# Reshaping a minibinder for a sugar epimerase

The target is dTDP-4-dehydrorhamnose 3,5-epimerase from Alphaproteobacteria, an enzyme of rhamnose biosynthesis. The site combines its N-terminal segment with a neighboring strand and nearby helices and loops.

Target sequence: MPLLDYTLIKKEQLKGCLYDKEVFAELGIEEEFVQDNLSFSEAKGTLRGLHFQAPPLAQAKLIRCSRGCIYDVAVDIRKGSPTYGQWVGYELSAECGDQIYVPIGFAHGFITLEPYTEVAYKCSSNFSPDAEGSIHWNSCGITWPVSGKIVISEKDNVAQKIEDFESPFSYHV

Starting binder, 83 residues: DLEMEMVKILQAFLQIALTGDFKSEESSKAYNKFQKFKVNFKKAYKKLRDDGDEAGLEKLMRESKPEFQELVEELLEAYEKEQ

Predicted structure:
Amino acid sequence: MPLLDYTLIKKEQLKGCLYDKEVFAELGIEEEFVQDNLSFSEAKGTLRGLHFQAPPLAQAKLIRCSRGCIYDVAVDIRKGSPTYGQWVGYELSAECGDQIYVPIGFAHGFITLEPYTEVAYKCSSNFSPDAEGSIHWNSCGITWPVSGKIVISEKDNVAQKIEDFESPFSYHV
Amino acid sequence: DLEMEMVKILQAFLQIALTGDFKSEESSKAYNKFQKFKVNFKKAYKKLRDDGDEAGLEKLMRESKPEFQELVEELLEAYEKEQ
């Protein structure tokens, strides 16, 4: 069931915490997070993604915006999933304080909606350049909330399209 | 297909949850109620799947569907009141 694991955590559910293992376990998030990262983007309209790490170093992620605002997206890339290639998006901001849990088997990305935006995220496995993978940001039918040019790395801008992508993830019933 | 029916219900919930503010006590309760039911369903589903119990999975989905539908309707009602 593809959507059982993707989780929006409302600020009110956090009980004043940013992360509490028992609070998140009650929400069905029992992942062991081993790495915390901070991403800073000076320009509004900075797009990062869509990223994943392949097994055996696959990553689940817990995403929050610690400064500014982003539109956060996740794409189901599990082969055989009834929702393969479908995406979900949500606006995260420091003001709202909501978080998103992105399960293993989803490609992840965001676009900044304000300058000087910070994204803090936890990962369930450490970064591995050999396991790193990506899909072109504009190949999944995502409606990005932008009206002009984006700021994007060369690496992200030349990523393979989803139609050419052989996913390393398999869907299990 | 029962699995696809369940997927559509979960997608409807997610769509409503991702578009609403849900700042009122009523809407927050509706969201939390759905989430709690989903967490319990996920635990039962995973156990049956890991046991290879196909009939049990079908029964679980069939028995859970009406409650998921009621919870989505409850959330939608709360969302519309906040508009």
């Amino acid at each position: 069931m593809p959507l059982l694991d993707y989780t929006l955590i409302k600020k009110e559910q956090l009980k004043g915490c940013l992360y509490d293992k028992e609070v998140f376990a009650e929400l069905g998030i029992e992942e062991e997070f081993v790495q915390d990262n901070l991403s800073f983007s000076e320009a509004k309209g900075t797009l990062r993604g869509l990223h994943f790490q392949a097994p055996p170093l696959a990553q689940a992620k817990l995403i929050r915006c610690s400064r500014g605002c982003i539109y956060d997206v996740a794409v189901d890339i599990r082969k055989g999933s009834p929702t393969y290639g479908q995406w979900v998006g949500y606006e995260l901001s420091a003001e709202c304080g909501d978080q998103i849990y992105v399960p293993i088997g989803f490609a992840h990305g965001f676009i900044t909606l304000e300058p000087y935006t910070e994204v803090a995220y936890k990962c369930s496995s450490n970064f591995s350049p050999d396991a790193e993978g990506s899909i072109h940001w504009n190949s999944c039918g995502i409606t990005w909330p932008v009206s002009g040019k984006i700021v994007i790395s060369e690496k992200d801008n030349v990523a393979q399209k989803i139609e050419d992508f052989e996913s390393p993830f398999s869907y299990h019933v | 297909d029962l699995e696809m029916e369940m997927v559509k219900i979960l997608q409807a919930f997610l769509q409503i949850a991702l578009t609403g503010d849900f700042k009122s006590e009523e809407s927050s309760k509706a969201y939390n109620k759905f989430q709690k039911f989903k967490v319990n369903f996920k635990k039962a589903y995973k156990k049956l799947r890991d046991d290879g119990d196909e009939a049990g999975l079908e029964k679980l989905m069939r028995e859970s569907k009406p409650e998921f539908q009621e919870l989505v309707e409850e959330l939608l009602e709360a969302y519309e009141k906040e508009q």

All structures and shifts in binding described here come from computation, not experiment. Each round mutates the template, the best design so far, and is judged against it.

## Round 1: Y45F

Problem: Binder Tyr45, in helix 2, rests against target Met1 and Val173. What happens without its hydroxyl?

Solution: The mutation is predicted to diminish binding and is dropped. Phe45 keeps both partners, so local contacts do not explain the result; elsewhere, binder Leu18 loses target Leu8.

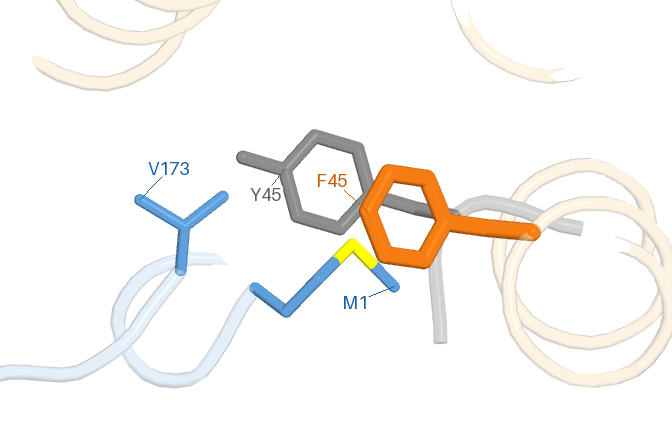
Y45F beside target Met1 and Val173, with the old side chain gray, the new one orange and target residues blue. The close-ups each come from a single predicted structure, whose polar contacts are dashed; the text goes by what most predictions agree on, which may be fewer bonds.

## Round 2: K42E

Problem: Binder Lys42, in helix 2, forms a salt bridge with target Asp5 and a hydrogen bond to the Gly28 backbone. What does reversing its charge do?

Solution: This variant is predicted to bind more weakly, so lysine stays. Glu42 loses both interactions and puts a negative charge near Asp5, which probably repels it.

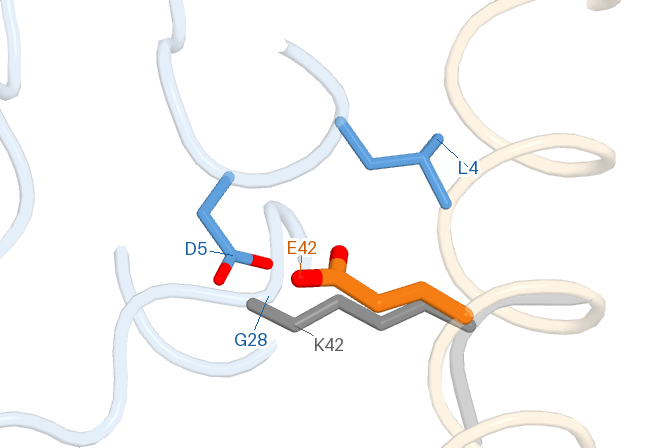
K42E with target Leu4, Asp5 and Gly28.

## Round 3: L18N

Problem: In helix 1, binder Leu18 touches target Leu8 and Tyr90. How does polar asparagine compare?

Solution: The design is predicted to bind worse and is set aside. Asn18 retains Tyr90 but not Leu8, suggesting poorer hydrophobic packing. Binder Asn32 also loses its hydrogen bond to target Gln13.

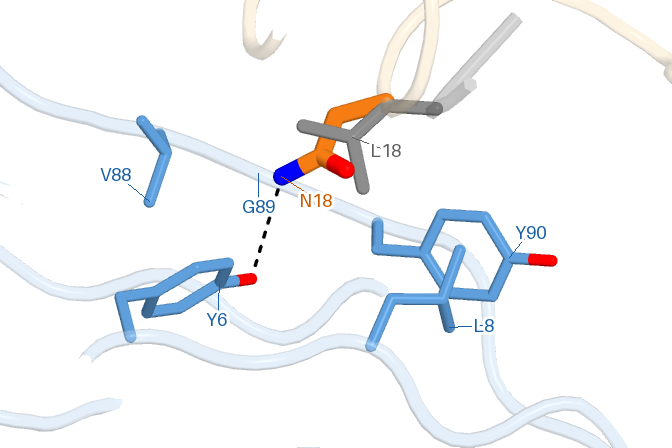
L18N with target Tyr6, Leu8 and Tyr90.

## Round 4: Y31F

Problem: Binder Tyr31, in helix 2, hydrogen-bonds to the target's Leu8 backbone and lies against Leu8, Lys10 and Gln13. What follows from removing this hydroxyl?

Solution: Y31F is predicted to boost binding and enters the template. Phe31 still meets Leu8 and Lys10, without the hydrogen bond or the Gln13 contact. Perhaps that bond does not repay the cost of stripping water from the hydroxyl.

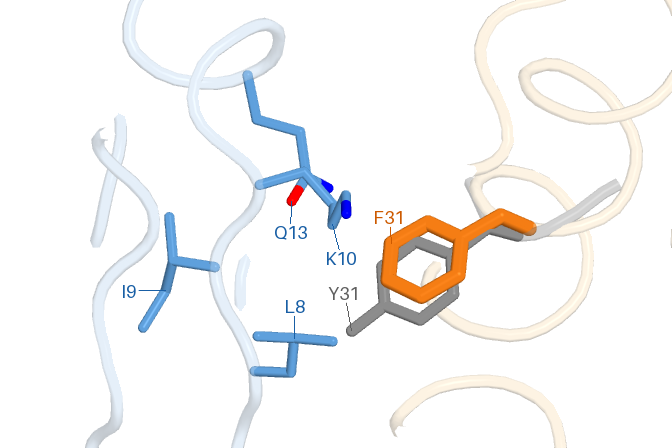
Y31F with target Leu8, Lys10 and Gln13.

## Round 5: F41L

Problem: The ring of binder Phe41, in helix 2, leans on target Leu4. What if it becomes leucine?

Solution: The mutant is predicted to bind far more weakly, and Phe41 remains. Leu41 meets target Met1 instead, and the binder shifts, losing hydrogen bonds to target Tyr171 and Gln86 while gaining one to the Trp87 backbone. The ring's bulk may help seat the helices.

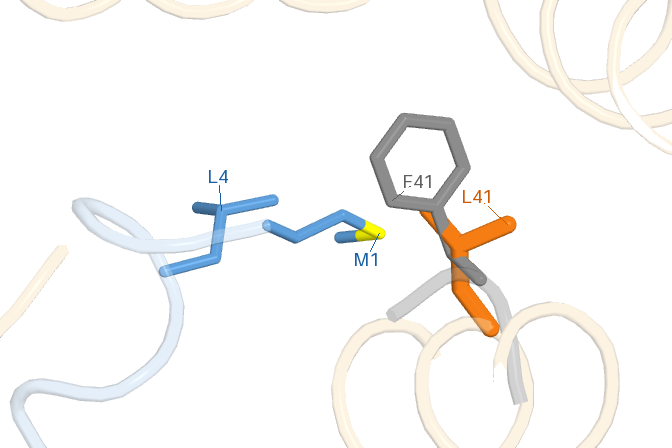
F41L with target Met1 and Leu4.

## Round 6: L18I

Problem: Binder Leu18 spans target Leu8 and Tyr90. How does its isomer fare?

Solution: Isoleucine is predicted to diminish binding and is not kept. Like asparagine, it holds Tyr90 but misses Leu8, so shape seems to matter in this pose, beyond hydrophobicity alone.

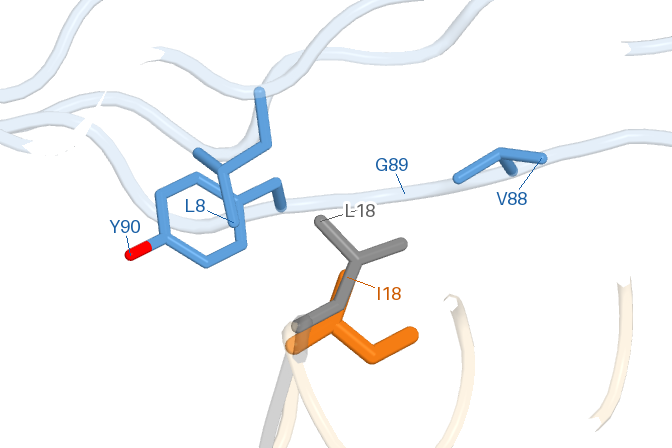
L18I with target Leu8, Val88 and Tyr90.

## Round 7: Q11R

Problem: Binder Gln11, in helix 1, touches target Leu3 and hydrogen-bonds to Gln86. What does a longer, charged side chain bring?

Solution: The design is predicted to bind much worse, leaving the template unchanged. Arg11 bonds to Gln86 but leaves Leu3, and binder Tyr45 loses target Leu4. Lost nonpolar contact may be the cost in this setting.

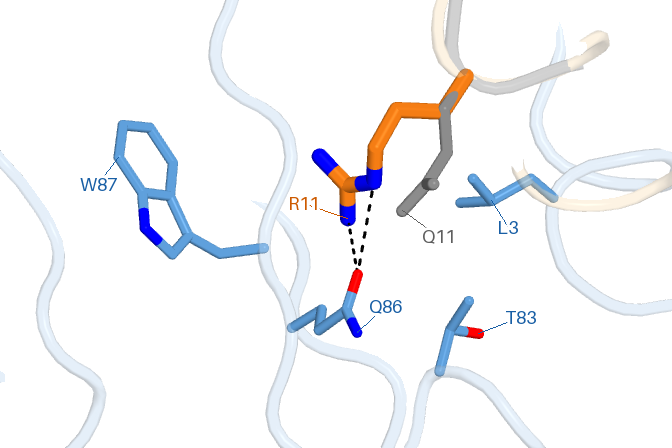
Q11R with target Leu3, Thr83, Gln86 and Trp87.

## Round 8: D21W + Q35Y + K46H

Problem: Binder Asp21, in a loop, grazes target Lys10. In helix 2, Gln35 hydrogen-bonds to target Gln13 and the Leu8 backbone, while binder Lys46 has no stable partner. What do three rings do here?

Solution: Together they are predicted to diminish binding sharply, and all are discarded. The binder cannot be placed reliably, so no new contacts can be read. Losing Gln35's bonds could contribute, but no mutation is isolated.

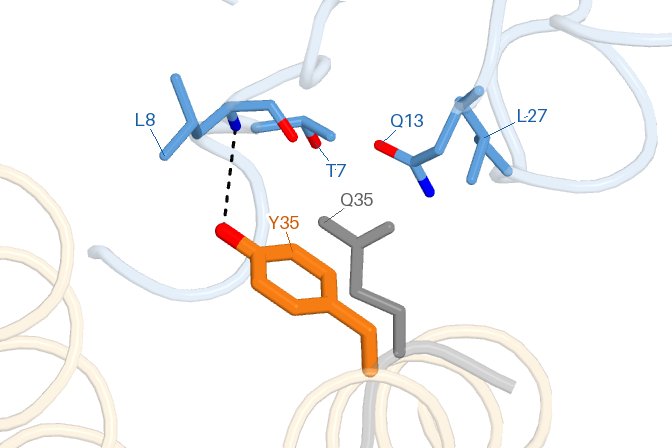
Q35Y with target Thr7, Leu8, Gln13 and Leu27.

## Round 9: K38V

Problem: From helix 2, binder Lys38 lies along target Leu4 and hydrogen-bonds to the backbones of Leu4 and Tyr6. How does valine compare?

Solution: This mutant is predicted to bind far worse, so Lys38 stays. Val38 only brushes Leu4, and binder Lys42 loses its salt bridge to target Asp5. A short side chain without an amine cannot serve those backbone carbonyls, which likely removes an anchor.

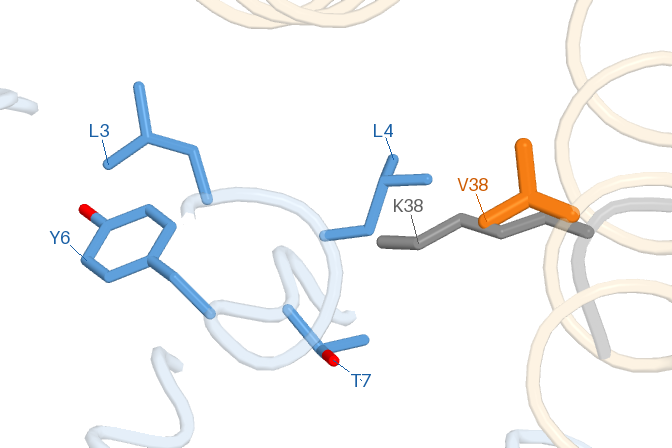
K38V with target Leu4, Tyr6 and Thr7.

## Round 10: V7I

Problem: Binder Val7, in helix 1, sits against target Pro2. What does an extra carbon change?

Solution: The design is predicted to bind about equally well, and the template stands. Ile7 adds target Met1 and Pro82, but binder Lys38 loses its bond to the target's Leu4 backbone. The effects may cancel.

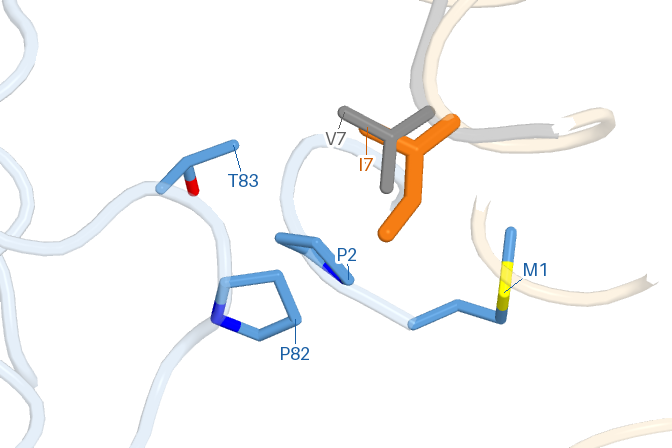
V7I with target Met1, Pro2 and Pro82.

## Round 11: K46Y

Problem: Binder Lys46 makes no lasting contact with the target. What happens with tyrosine there?

Solution: The variant is predicted to bind more tightly and becomes the template. Tyr46 lies against target Asp5 and hydrogen-bonds to it, while binder Leu10, Phe41 and Tyr45 gain interactions with target Met1. A firmer hold on the N-terminus plausibly outweighs binder Lys38 losing target Leu4.

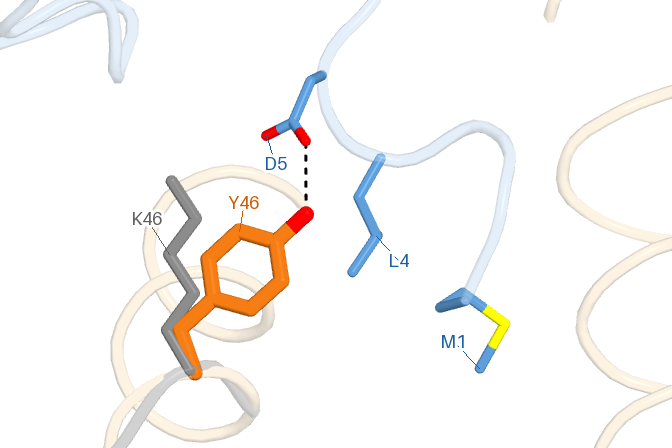
K46Y with target Met1, Leu4 and Asp5.

## Round 12: V7I + L18M + Y46K

Problem: Binder Val7 touches target Pro2; binder Leu18 meets target Tyr6, Leu8 and Tyr90; binder Tyr46 bonds to target Asp5. What is the net effect of changing all three?

Solution: The combination is predicted to diminish binding and is dropped. Ile7 adds target Pro82 and Met18 adds target Val88, but Lys46 scarcely reaches Asp5. Losing tyrosine may be responsible, consistent with round 11, though methionine's share is unknown.

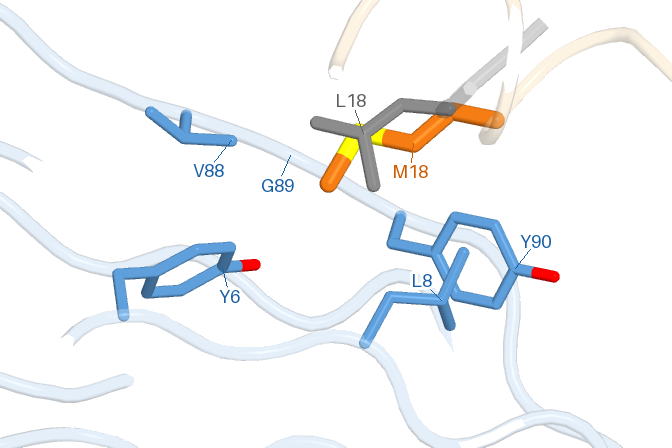
L18M with target Tyr6, Leu8, Val88 and Tyr90.

## Round 13: K42P

Problem: Binder Lys42 engages target Leu4, Asp5 and the Gly28 backbone. What does proline do in its place?

Solution: The mutant is predicted to bind much more weakly and is rejected. No dependable pose emerges. Proline cannot form the salt bridge and, lacking a backbone NH, probably distorts helix 2.

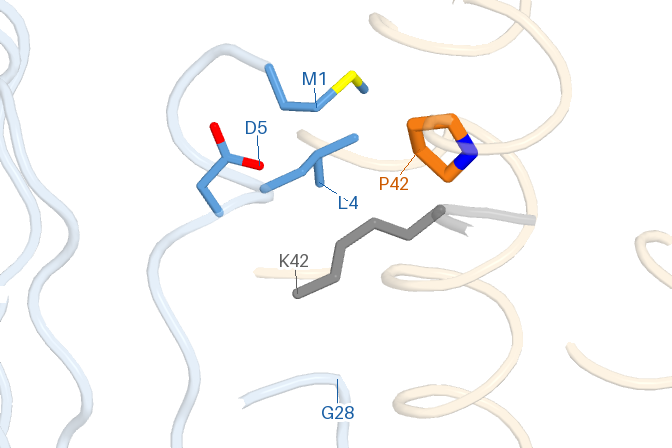
K42P with target Leu4, Asp5 and Gly28.

## Round 14: Q35L

Problem: Binder Gln35 hydrogen-bonds to target Gln13 and the Leu8 backbone. How does a nonpolar residue of similar size perform?

Solution: Leucine is predicted to diminish binding greatly, so glutamine remains. Leu35 touches target Leu27 but makes neither bond, and other binder contacts with target Leu3, Tyr6 and Leu8 disappear. The amide appears to keep the surfaces aligned.

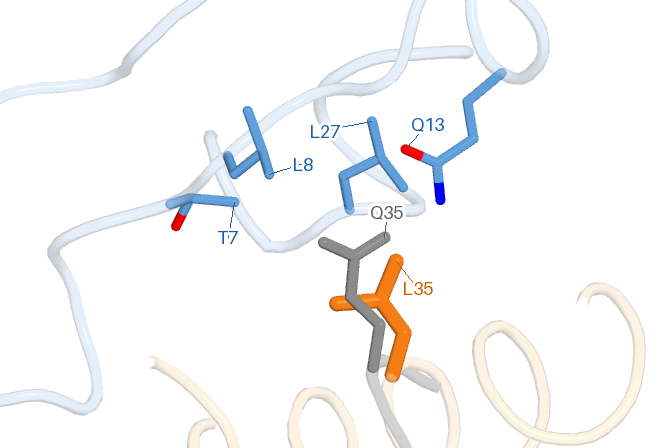
Q35L with target Leu8, Gln13 and Leu27.

## Round 15: S28L

Problem: Binder Ser28, early in helix 2, has no consistent target partner. What comes of leucine here?

Solution: Predicted binding is essentially unchanged, and Ser28 is retained. Leu28 reaches target Glu12, and binder Asn32 bonds to target Gln13. A nonpolar contact with a charged residue at the rim may be worth little.

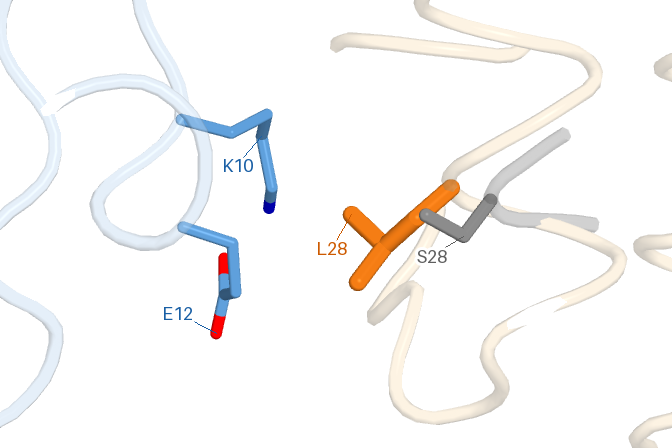
S28L with target Lys10 and Glu12.

## Round 16: Q11R + L18K + Y46L

Problem: Binder Gln11 engages target Leu3 and Gln86; binder Leu18 covers target Tyr6, Leu8 and Tyr90; binder Tyr46 bonds to target Asp5. How do these replacements act together?

Solution: The design is predicted to bind better and becomes the template. Its pose shifts: Arg11 hydrogen-bonds to target Gln86 and the Trp87 backbone, Lys18 keeps only Tyr90, and Leu46 skims target Met1. Helix 1 trades contacts with target Met1 and Pro2 for Pro82, Thr83 and Gln86. This reseating may explain why arginine fares differently than in round 7, but the credit belongs to the set.

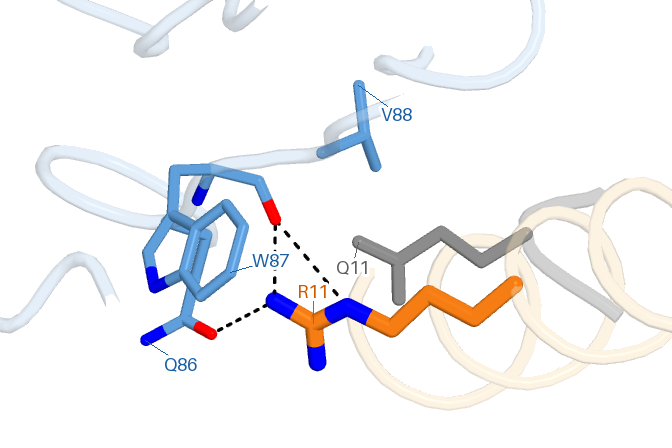
Q11R with target Gln86, Trp87 and Val88, the old binder laid onto the new pose.

## The resulting design

The best design overall comes from round 16. It carries Q11R + L18K + Y31F + K46L and is predicted to bind far more tightly than the starting binder.

Final sequence: DLEMEMVKILRAFLQIAKTGDFKSEESSKAFNKFQKFKVNFKKAYLKLRDDGDEAGLEKLMRESKPEFQELVEELLEAYEKEQ

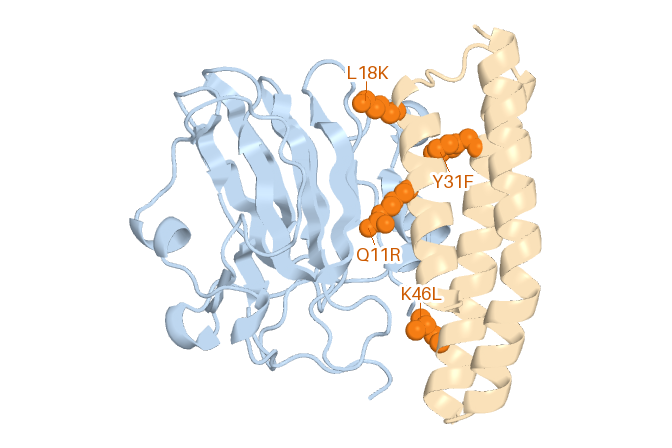
The whole final complex, target pale blue and binder pale orange, with side chains that differ from the start as orange spheres.

## What this target wants

The predictions favor polar anchors along binder helix 2: an amide at 35 for target Gln13 and the Leu8 backbone, a long donor at 38 for the Leu4 and Tyr6 backbones, and a positive charge at 42 for Asp5. Around them they favor binder aromatics: Phe31, Phe41 and Tyr45.

On helix 1, binder Val7, Leu10 and Leu14 supply a nonpolar face, though the latter two are untested. Arg11 and Lys18 are favored together with Leu46 in the shifted pose; single mutations instead favor Gln11, Leu18 and Tyr46.

The predictions argue against an acid or proline at binder position 42, nonpolar replacements at 35 or 38, and a smaller side chain at 41. Extra bulk at 7 or 28 adds contacts without a predicted gain.